The target is a bAvd-like domain-containing protein.

Target sequence: MESNKSNLVIYQKYMELIEYTNNILRKYPKSETFALVKECKSTLYAGLRLLIYAIKAYQKNDKLKYLNELDTNLHILKVHIRLSYKYKYISMQNYQTWSSLITNICNMLGGWINSCQKR

Starting nanobody, numbered sequentially along its chain: EVQLVESGGGVVQPGRSLRLSCAASGFTLSKYIMHWVRQAPGKGLEWIGNIEDDGYTIYNPSLKSLVTISRDDSTNTLYLQMNSLRAEDTAIYYCARGDFDGPGKGLKYYWGKGTLVTVSS

The predicted pose of the binder on its target:
């Protein structure tokens, strides 16, 4: 098994992402409840599922599949954040913080993917 | 250790263009969101824009038509192209790496030393 400390760190960062995202999305206009807000939450929680599957997978190829799908979900979230900023639903500071949190997770995920590929 | 070194500043006439460089060492530039920020004399910091890890750029709306941020991953160098410079663009220009600093803290920035741009006749 990979290091439990590494899995704990990325899991903790993903929980921070969930908390930050939910706090921001509460402020969106009602017209987005079943549009951008729904899409963002759906992508966010699908990513949590993928992360847990990746943590628990024994086989390298299964783990890599989940990690690559999670990476894709994180990039979709980046697009949601860009749209949110473009539509003026979030401040410049919100955009910068939210985007940086996702990029931090992407970097940790990239390291994990590379480690799995070398084994 | 993270190091950022800006260069390309100097005295330039109004209406001219200038390209600033930011050499990064101690990390891979394209794995982080990188920012350009400036500080005019006696003023606070003004965010110019950023470039995300995937190359997507976002600019301060008041500066959008005047600036372009780019990077060269092979040289680990960040760039700021500024066009149609005006006296109010006189400032110290910084590149910065923004990191998420943990629960409830927001962003931590690693700053360069800055490069002075003076726009004057």
């Amino acid at each position: 098994m990979e290091s439990n400390k590494s899995n704990l760190v990325i899991y903790q960062k993903y929980m921070e992402l969930i908390e930050y995202t939910n706090n921001i999305l509460r402020k969106y206009p009602k017209s987005e409840t079943f549009a951008l807000v729904k899409e963002c939450k759906s992508t966010l929680y699908a990513g949590l599922r993928l992360l847990i599957y990746a943590i628990k997978a024994y086989q390298k190829n299964d783990k890599l599949k989940y990690l690559n799908e999670l990476d894709t979900n994180l990039h979709i979230l980046k697009v949601h954040i860009r749209l949110s900023y473009k539509y003026k639903y979030i401040s410049m500071q919100n955009y910068q913080t939210w985007s940086s949190l996702i990029t931090n997770i992407c970097n940790m995920l990239g390291g994990w993917i590379n480690s799995c590929q070398k084994r | 250790e993270v190091q950022l070194v800006e260069s390309g500043g100097g005295v330039v006439q109004p209406g001219r263009s200038l390209r600033l460089s930011c050499a990064a060492s101690g990390f891979t530039l394209s794995k982080y969101i990188m920012h350009w920020v400036r500080q005019a004399p006696g003023k606070g910091l003004e965010w110019i824009g950023n470039i995300e890890d995937d190359g997507y750029t976002i600019y301060n709306p008041s500066l959008k038509s005047l600036v372009t941020i780019s990077r060269d991953d092979s040289t680990n160098t960040l760039y700021l192209q500024m066009n149609s410079l005006r006296a109010e663009d006189t400032a110290i220009y910084y590149c910065a790496r923004g990191d998420f600093d943990g629960p409830g803290k927001g962003l931590k920035y690693y700053w360069g030393k800055g490069t002075l741009v003076t726009v004057s006749s």

Every structure and outcome here was predicted by computation, and none was measured at the bench.

## Variant 1: I33F and D101I

We begin with I33F in CDR1 and D101I in CDR3, which came out behind the starting design, our first incumbent, in the prediction. The binder's I33 had rested against target S99 and T103, while D101 had no steady partner. The variant could not be placed reliably, so crowding by the larger ring is only a possibility.

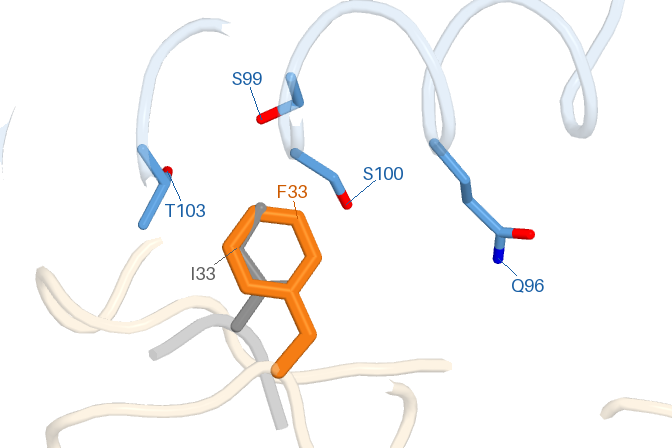
I33F is shown near target Q96, S99, S100 and T103, with the old side chain gray, the new one orange and target residues blue. Only one of the repeated predictions is pictured each time, with dashes for its possible hydrogen bonds; the text follows the consensus of the predictions, so the two can differ.

## Variant 2: D53Y and D54Y

With D53Y and D54Y in CDR2, predicted binding was far weaker. The aspartates had formed salt bridges to target K78 and R82, respectively, and no dependable complex emerged without them. Bulky, neutral rings were probably poor partners for that positive patch.

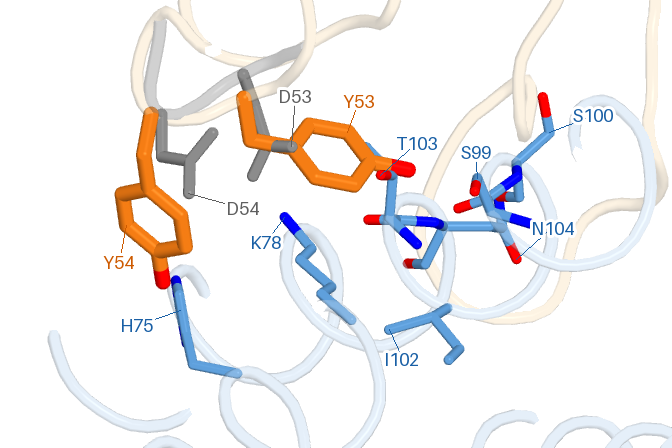
D53Y and D54Y are laid onto the incumbent's pose near target H75, K78 and T103.

## Variant 3: D53E and I58L

D53E and I58L, both in CDR2, were predicted to improve binding, and this variant became the incumbent. E53 kept the salt bridge to target K78 and, being a carbon longer, also packed against and hydrogen-bonded to T103. L58 added target M92 to the Y85 and Y95 contacts that isoleucine had made. Nearby, binder E52 gained a hydrogen bond to target S99, although binder H35 left Q96. Either mutation could explain the gain.

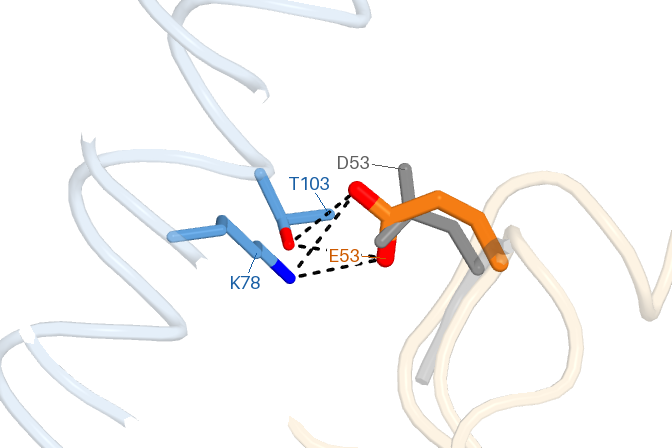
D53E is shown with target K78 and T103.

## Variant 4: E53R and L58F

At those same positions, E53R and L58F were predicted to be strongly deleterious. No trustworthy pose was found, but consider the chemistry: arginine put a positive charge where glutamate had paired with target K78, which suggests repulsion. Phenylalanine may also have been too large for leucine's place among target Y85, M92 and Y95.

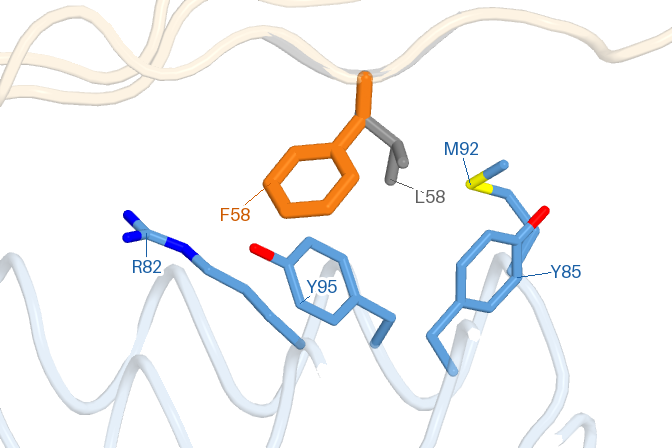
L58F is laid onto the incumbent's pose beside target R82, Y85, M92 and Y95.

## Variant 5: E52I and L107N

E52I in CDR2 with L107N in CDR3 fell far behind in the prediction. E52 had bridged target K78 and R82 and hydrogen-bonded to Y95 and S99, none of which an isoleucine side chain can do. L107 had lain against target Q96 and T97, and asparagine offered less nonpolar surface. The new binding arrangement was uncertain, and either loss could have mattered.

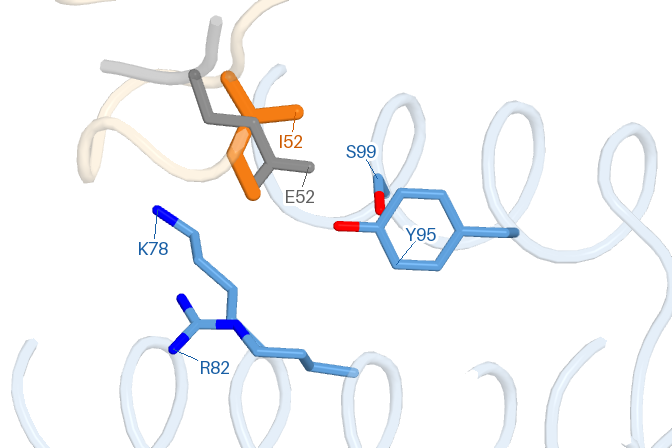
E52I appears among target K78, R82, Y95 and S99.

## Variant 6: L58Y and Y59D

The CDR2 pair L58Y and Y59D was predicted to impair binding severely. L58 had nestled among target Y85, M92 and Y95, whereas Y59 had only grazed M92. With no reliable complex to inspect, we can only infer that added bulk, or a charge beside this nonpolar patch, was unwelcome.

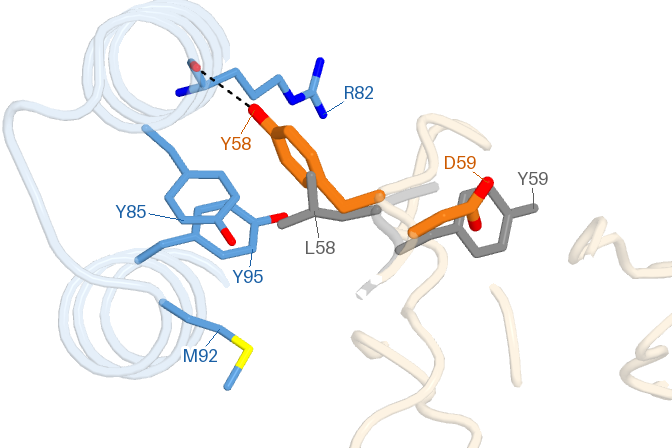
L58Y and Y59D are drawn with target R82, Y85, M92 and Y95.

## Variant 7: D54Y and Y59F

Predicted binding was much weaker with D54Y and Y59F, also in CDR2. The first removed the charge that paired with target R82, and the second merely took a hydroxyl from a residue skimming M92. The lost salt bridge seems the likelier cause, though the mutations came together and the pose was unresolved.

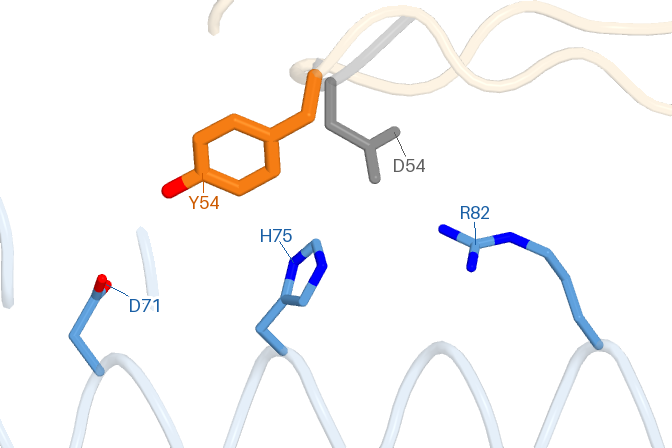
D54Y is shown near target D71, H75 and R82.

## Variant 8: L58I and Y109K

L58I in CDR2 and Y109K in CDR3 were predicted to be deleterious. Returning to isoleucine preserved packing against target Y85 and Y95 but gave up M92, perhaps because it branches closer to the backbone. Binder position 109 had no lasting contact before or after, although an indirect effect of the new charge remains possible.

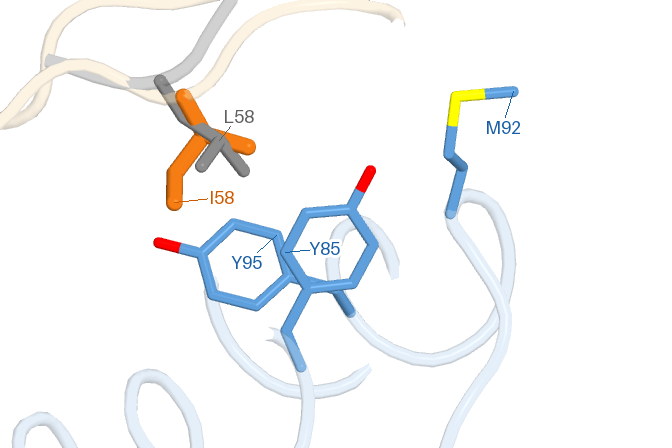
L58I is drawn beside target Y85, M92 and Y95.

## Variant 9: F100Y and G102S

F100Y and G102S, both in CDR3, came out far ahead in the prediction and were carried forward. In the incumbent, F100 had packed against only target L101. Tyrosine extended that to S100 and N104 and hydrogen-bonded to target E16. Binder G102 had brushed target K13, and serine found no steady partner. It is tempting to credit the tyrosine, but replacing a flexible glycine may also have steadied the loop.

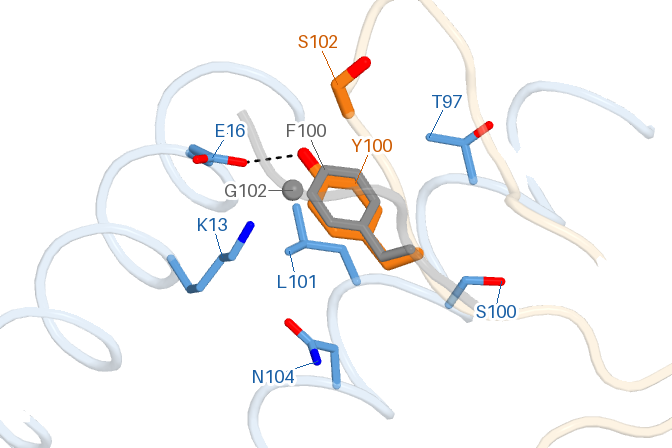
F100Y and G102S appear with target K13, E16, S100, L101 and N104.

## Variant 10: Y56N and D101R

Against that new incumbent, Y56N in CDR2 and D101R in CDR3 weakened predicted binding. Asparagine still touched target R82, though probably less effectively than a ring, which can lie broadly against arginine. R101 made a backbone hydrogen bond to target K13, which aspartate had hardly reached, but it also brought like charges closer. Elsewhere, binder N50 picked up contacts with target Y95 as binder E52 lost its packing there.

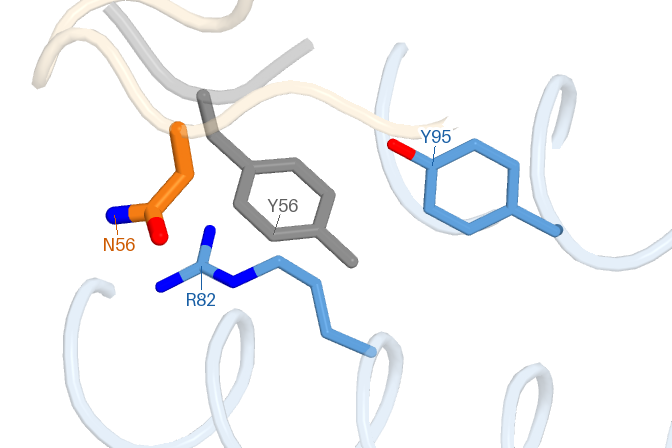
Y56N is shown with target R82 and Y95.

## Variant 11: I33Y and P103I

I33Y in CDR1 with P103I in CDR3 came out behind in the prediction. Tyrosine retained isoleucine's packing against target S99 and S100 but lost T103. Binder P103 had only skimmed target E16, and its replacement made no steady contact. Binder S102 gained hydrogen bonds to target K13 and E16, yet a poorer fit at 33, or the loss of proline's rigidity, may have outweighed them.

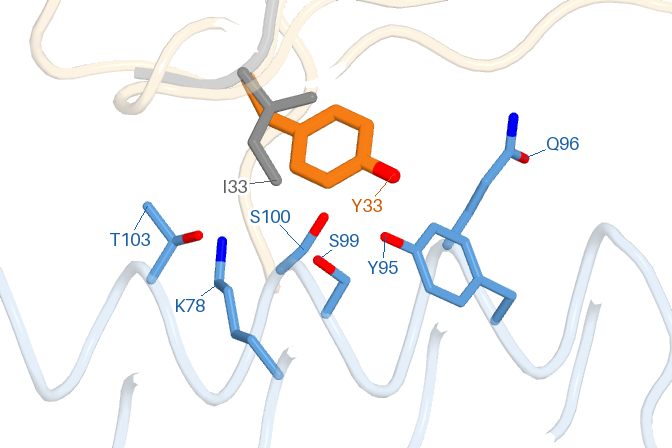
I33Y is drawn near target S99, S100 and T103.

## Variant 12: L58T and G106R

L58T in CDR2 and G106R in CDR3 were predicted to be neutral, so the incumbent stayed. Threonine lost target M92 but still packed against Y85 and Y95, and it hydrogen-bonded to Y95. Meanwhile binder N60 took up M92, and the backbone of binder Y59 bonded to Y85, which may have compensated. Arginine at 106, like glycine, scarcely met target T97.

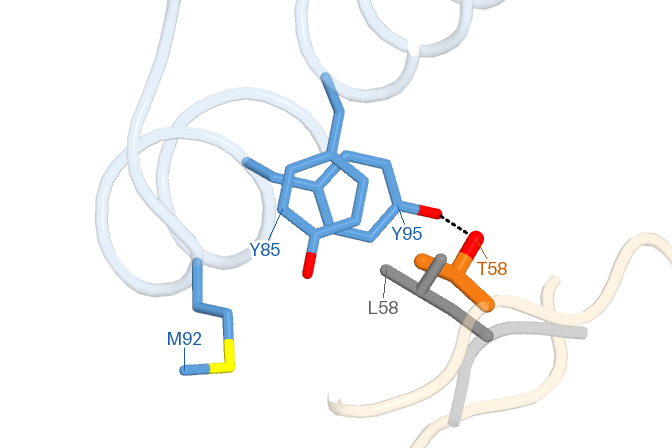
L58T appears beside target Y85, M92 and Y95.

## Variant 13: L58Y and G98Q

Pairing L58Y with G98Q in CDR3 made predicted binding far weaker. Tyrosine kept leucine's partners, and glutamine hydrogen-bonded to target S100 and the Q96 backbone, where glycine had made only glancing contact with S100. Further out, however, binder I33 lost target S100 and T103, and framework W47 lost M92. The larger residues may have wedged neighboring surfaces apart.

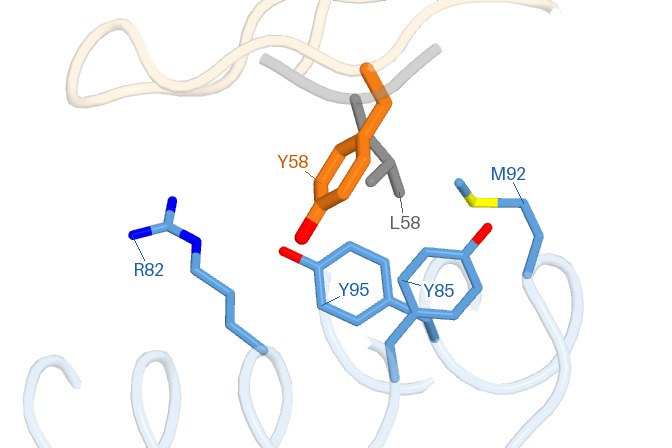
L58Y is shown among target R82, Y85, M92 and Y95.

## Variant 14: K31N and E52D

K31N in CDR1 and E52D in CDR2 were predicted to impair binding greatly. Position 31 kept its backbone hydrogen bond to target N107. D52 still bridged target K78 and R82, but lost glutamate's hydrogen bond and packing with Y95. This suggests that reach matters at 52 alongside charge, although K31N may have contributed.

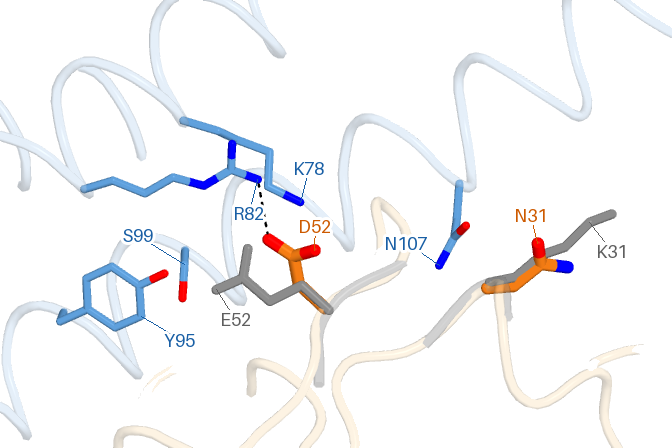
E52D and K31N are drawn with target K78, R82, Y95, S99 and N107.

## Variant 15: K31R and Y100F

With K31R in CDR1 and Y100F in CDR3, predicted binding was stronger, giving a new incumbent. Arginine, a versatile hydrogen-bond donor, kept the backbone bond to target N107 and added bonds to that residue's side chain and backbone. F100 gave up target E16 and N104 but packed against T97, S100 and L101. Arginine may have paid for the lost hydroxyl, or the hydroxyl may have mattered little with binder S102 in place.

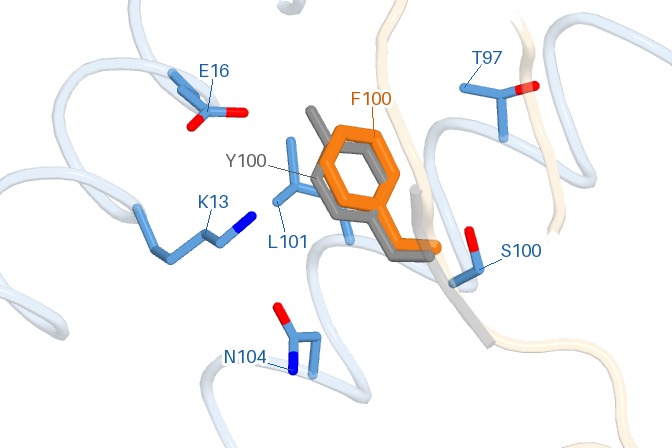
Y100F appears with target E16, T97, S100, L101 and N104.

## Variant 16: I33Y and G106Y

I33Y in CDR1 and G106Y in CDR3 landed far behind in the prediction. Y33 traded packing against target S99 and S100 for hydrogen bonds to K78, S99 and T103, while Y106 found no regular partner. Binder R31 lost hydrogen bonds to target N107, and binder F100 left T97. Accommodating the rings may have disturbed better contacts than it created.

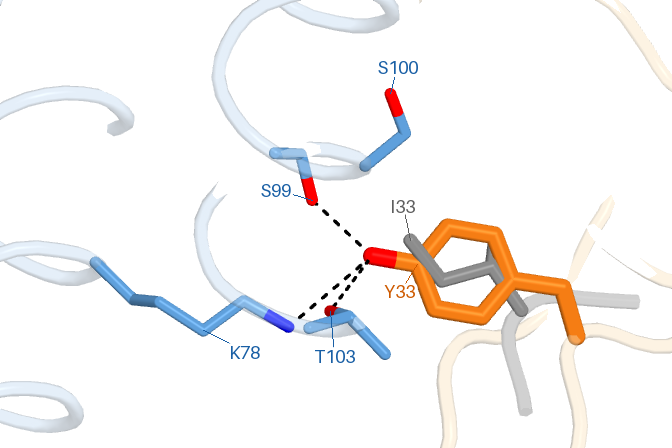
I33Y is shown with target K78, S99, S100 and T103.

## Variant 17: F100I and S102F

The CDR3 mutations F100I and S102F were predicted to be deleterious. Isoleucine held target S100 and L101 but missed T97, which the broader ring had covered. Position 102 stayed marginal, grazing target K13 and E16 instead of T97, and the CDR1 contacts around target N107 rearranged. Reduced packing at 100 or an altered loop could account for the result.

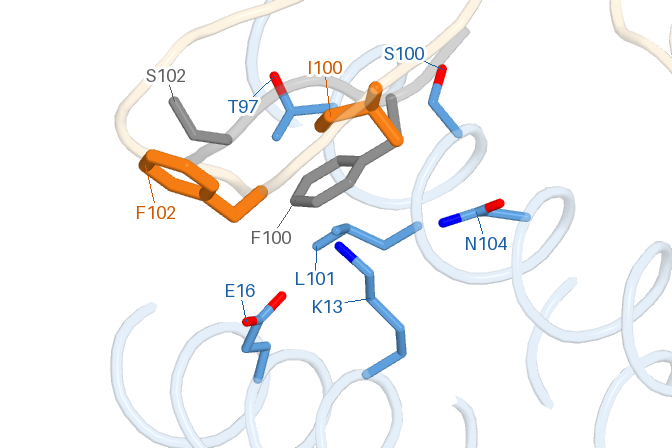
F100I and S102F are drawn near target K13, E16, T97, S100 and L101.

## Variant 18: E53D and G106F

E53D in CDR2 with G106F in CDR3 gave weaker predicted binding. Aspartate kept the salt bridge to target K78 and the packing against T103, but lost the T103 hydrogen bond, plausibly through shorter reach. F106 made no steady contact, and its loop neighbors P103 and L107 came away from target Y20 and Q96, so the cost may have been shared.

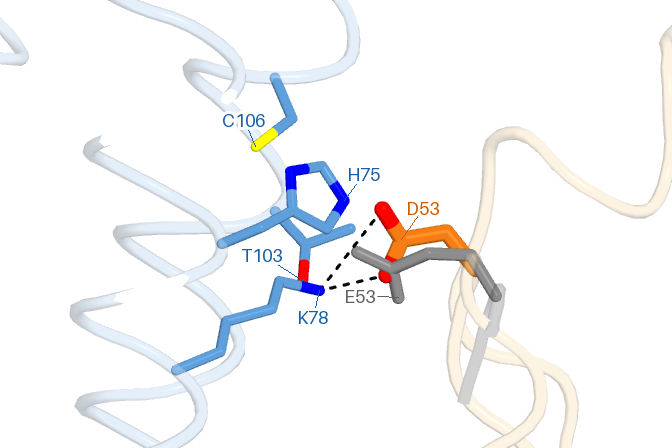
E53D appears beside target H75, K78, T103 and C106.

## Variant 19: D54E and G106S

D54E in CDR2 and G106S in CDR3 were predicted to be strongly deleterious. Glutamate preserved the salt bridge to target R82 and added a hydrogen bond and packing with H75, while serine lost glycine's faint touch on T97. Elsewhere some packing was gained, but binder R31, I33 and F100 lost contacts with target N107, S100 and T97, respectively. The local contacts do not explain so large a drop, though the longer acid may have shifted the binder.

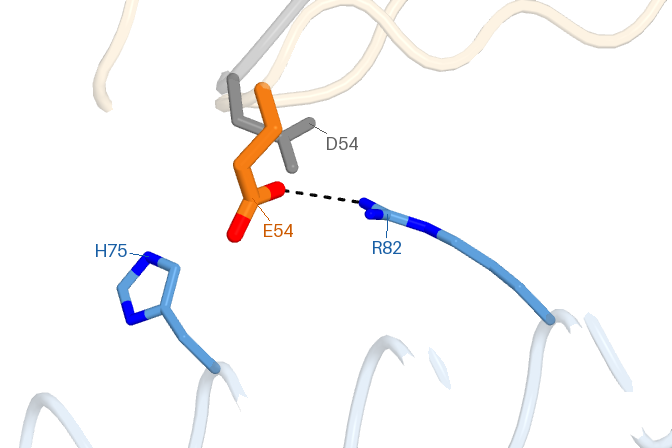
D54E is shown with target H75 and R82.

## What the predictions favor

The best design overall was variant 15, which carried K31R, D53E, I58L and G102S. It came out far ahead of the start in the prediction, with a confidently modelled interface.

Final sequence: EVQLVESGGGVVQPGRSLRLSCAASGFTLSRYIMHWVRQAPGKGLEWIGNIEEDGYTLYNPSLKSLVTISRDDSTNTLYLQMNSLRAEDTAIYYCARGDFDSPGKGLKYYWGKGTLVTVSS

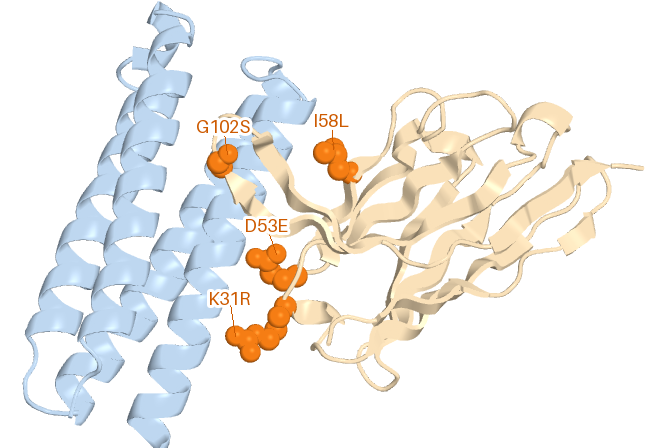
The final complex is shown with the target pale blue, the binder pale orange and side chains that differ from the start as orange spheres.

So what does this target want? The predictions favor an acidic CDR2 facing target K78 and R82, with a particular length at each position: glutamate at 52 to reach Y95, glutamate at 53 to hydrogen-bond to T103, and aspartate at 54. Beside these, they favor binder Y56 against R82 and leucine at 58 among target Y85, M92 and Y95, with threonine tolerated in the one pairing tried.

In CDR1, they favor arginine at 31 for target N107 and isoleucine at 33 against S99, S100 and T103. In CDR3, they favor an aromatic ring at 100 over target S100 and L101, accompanied by serine at 102. Binder W47, P103 and L107 supply further nonpolar packing.

Because mutations came in pairs, these individual preferences remain inferences. With that caution, the predictions argue against removing or reversing the CDR2 charges, placing aromatic rings at 33 or 58, and adding hydrogen bonds at the expense of the surrounding fit.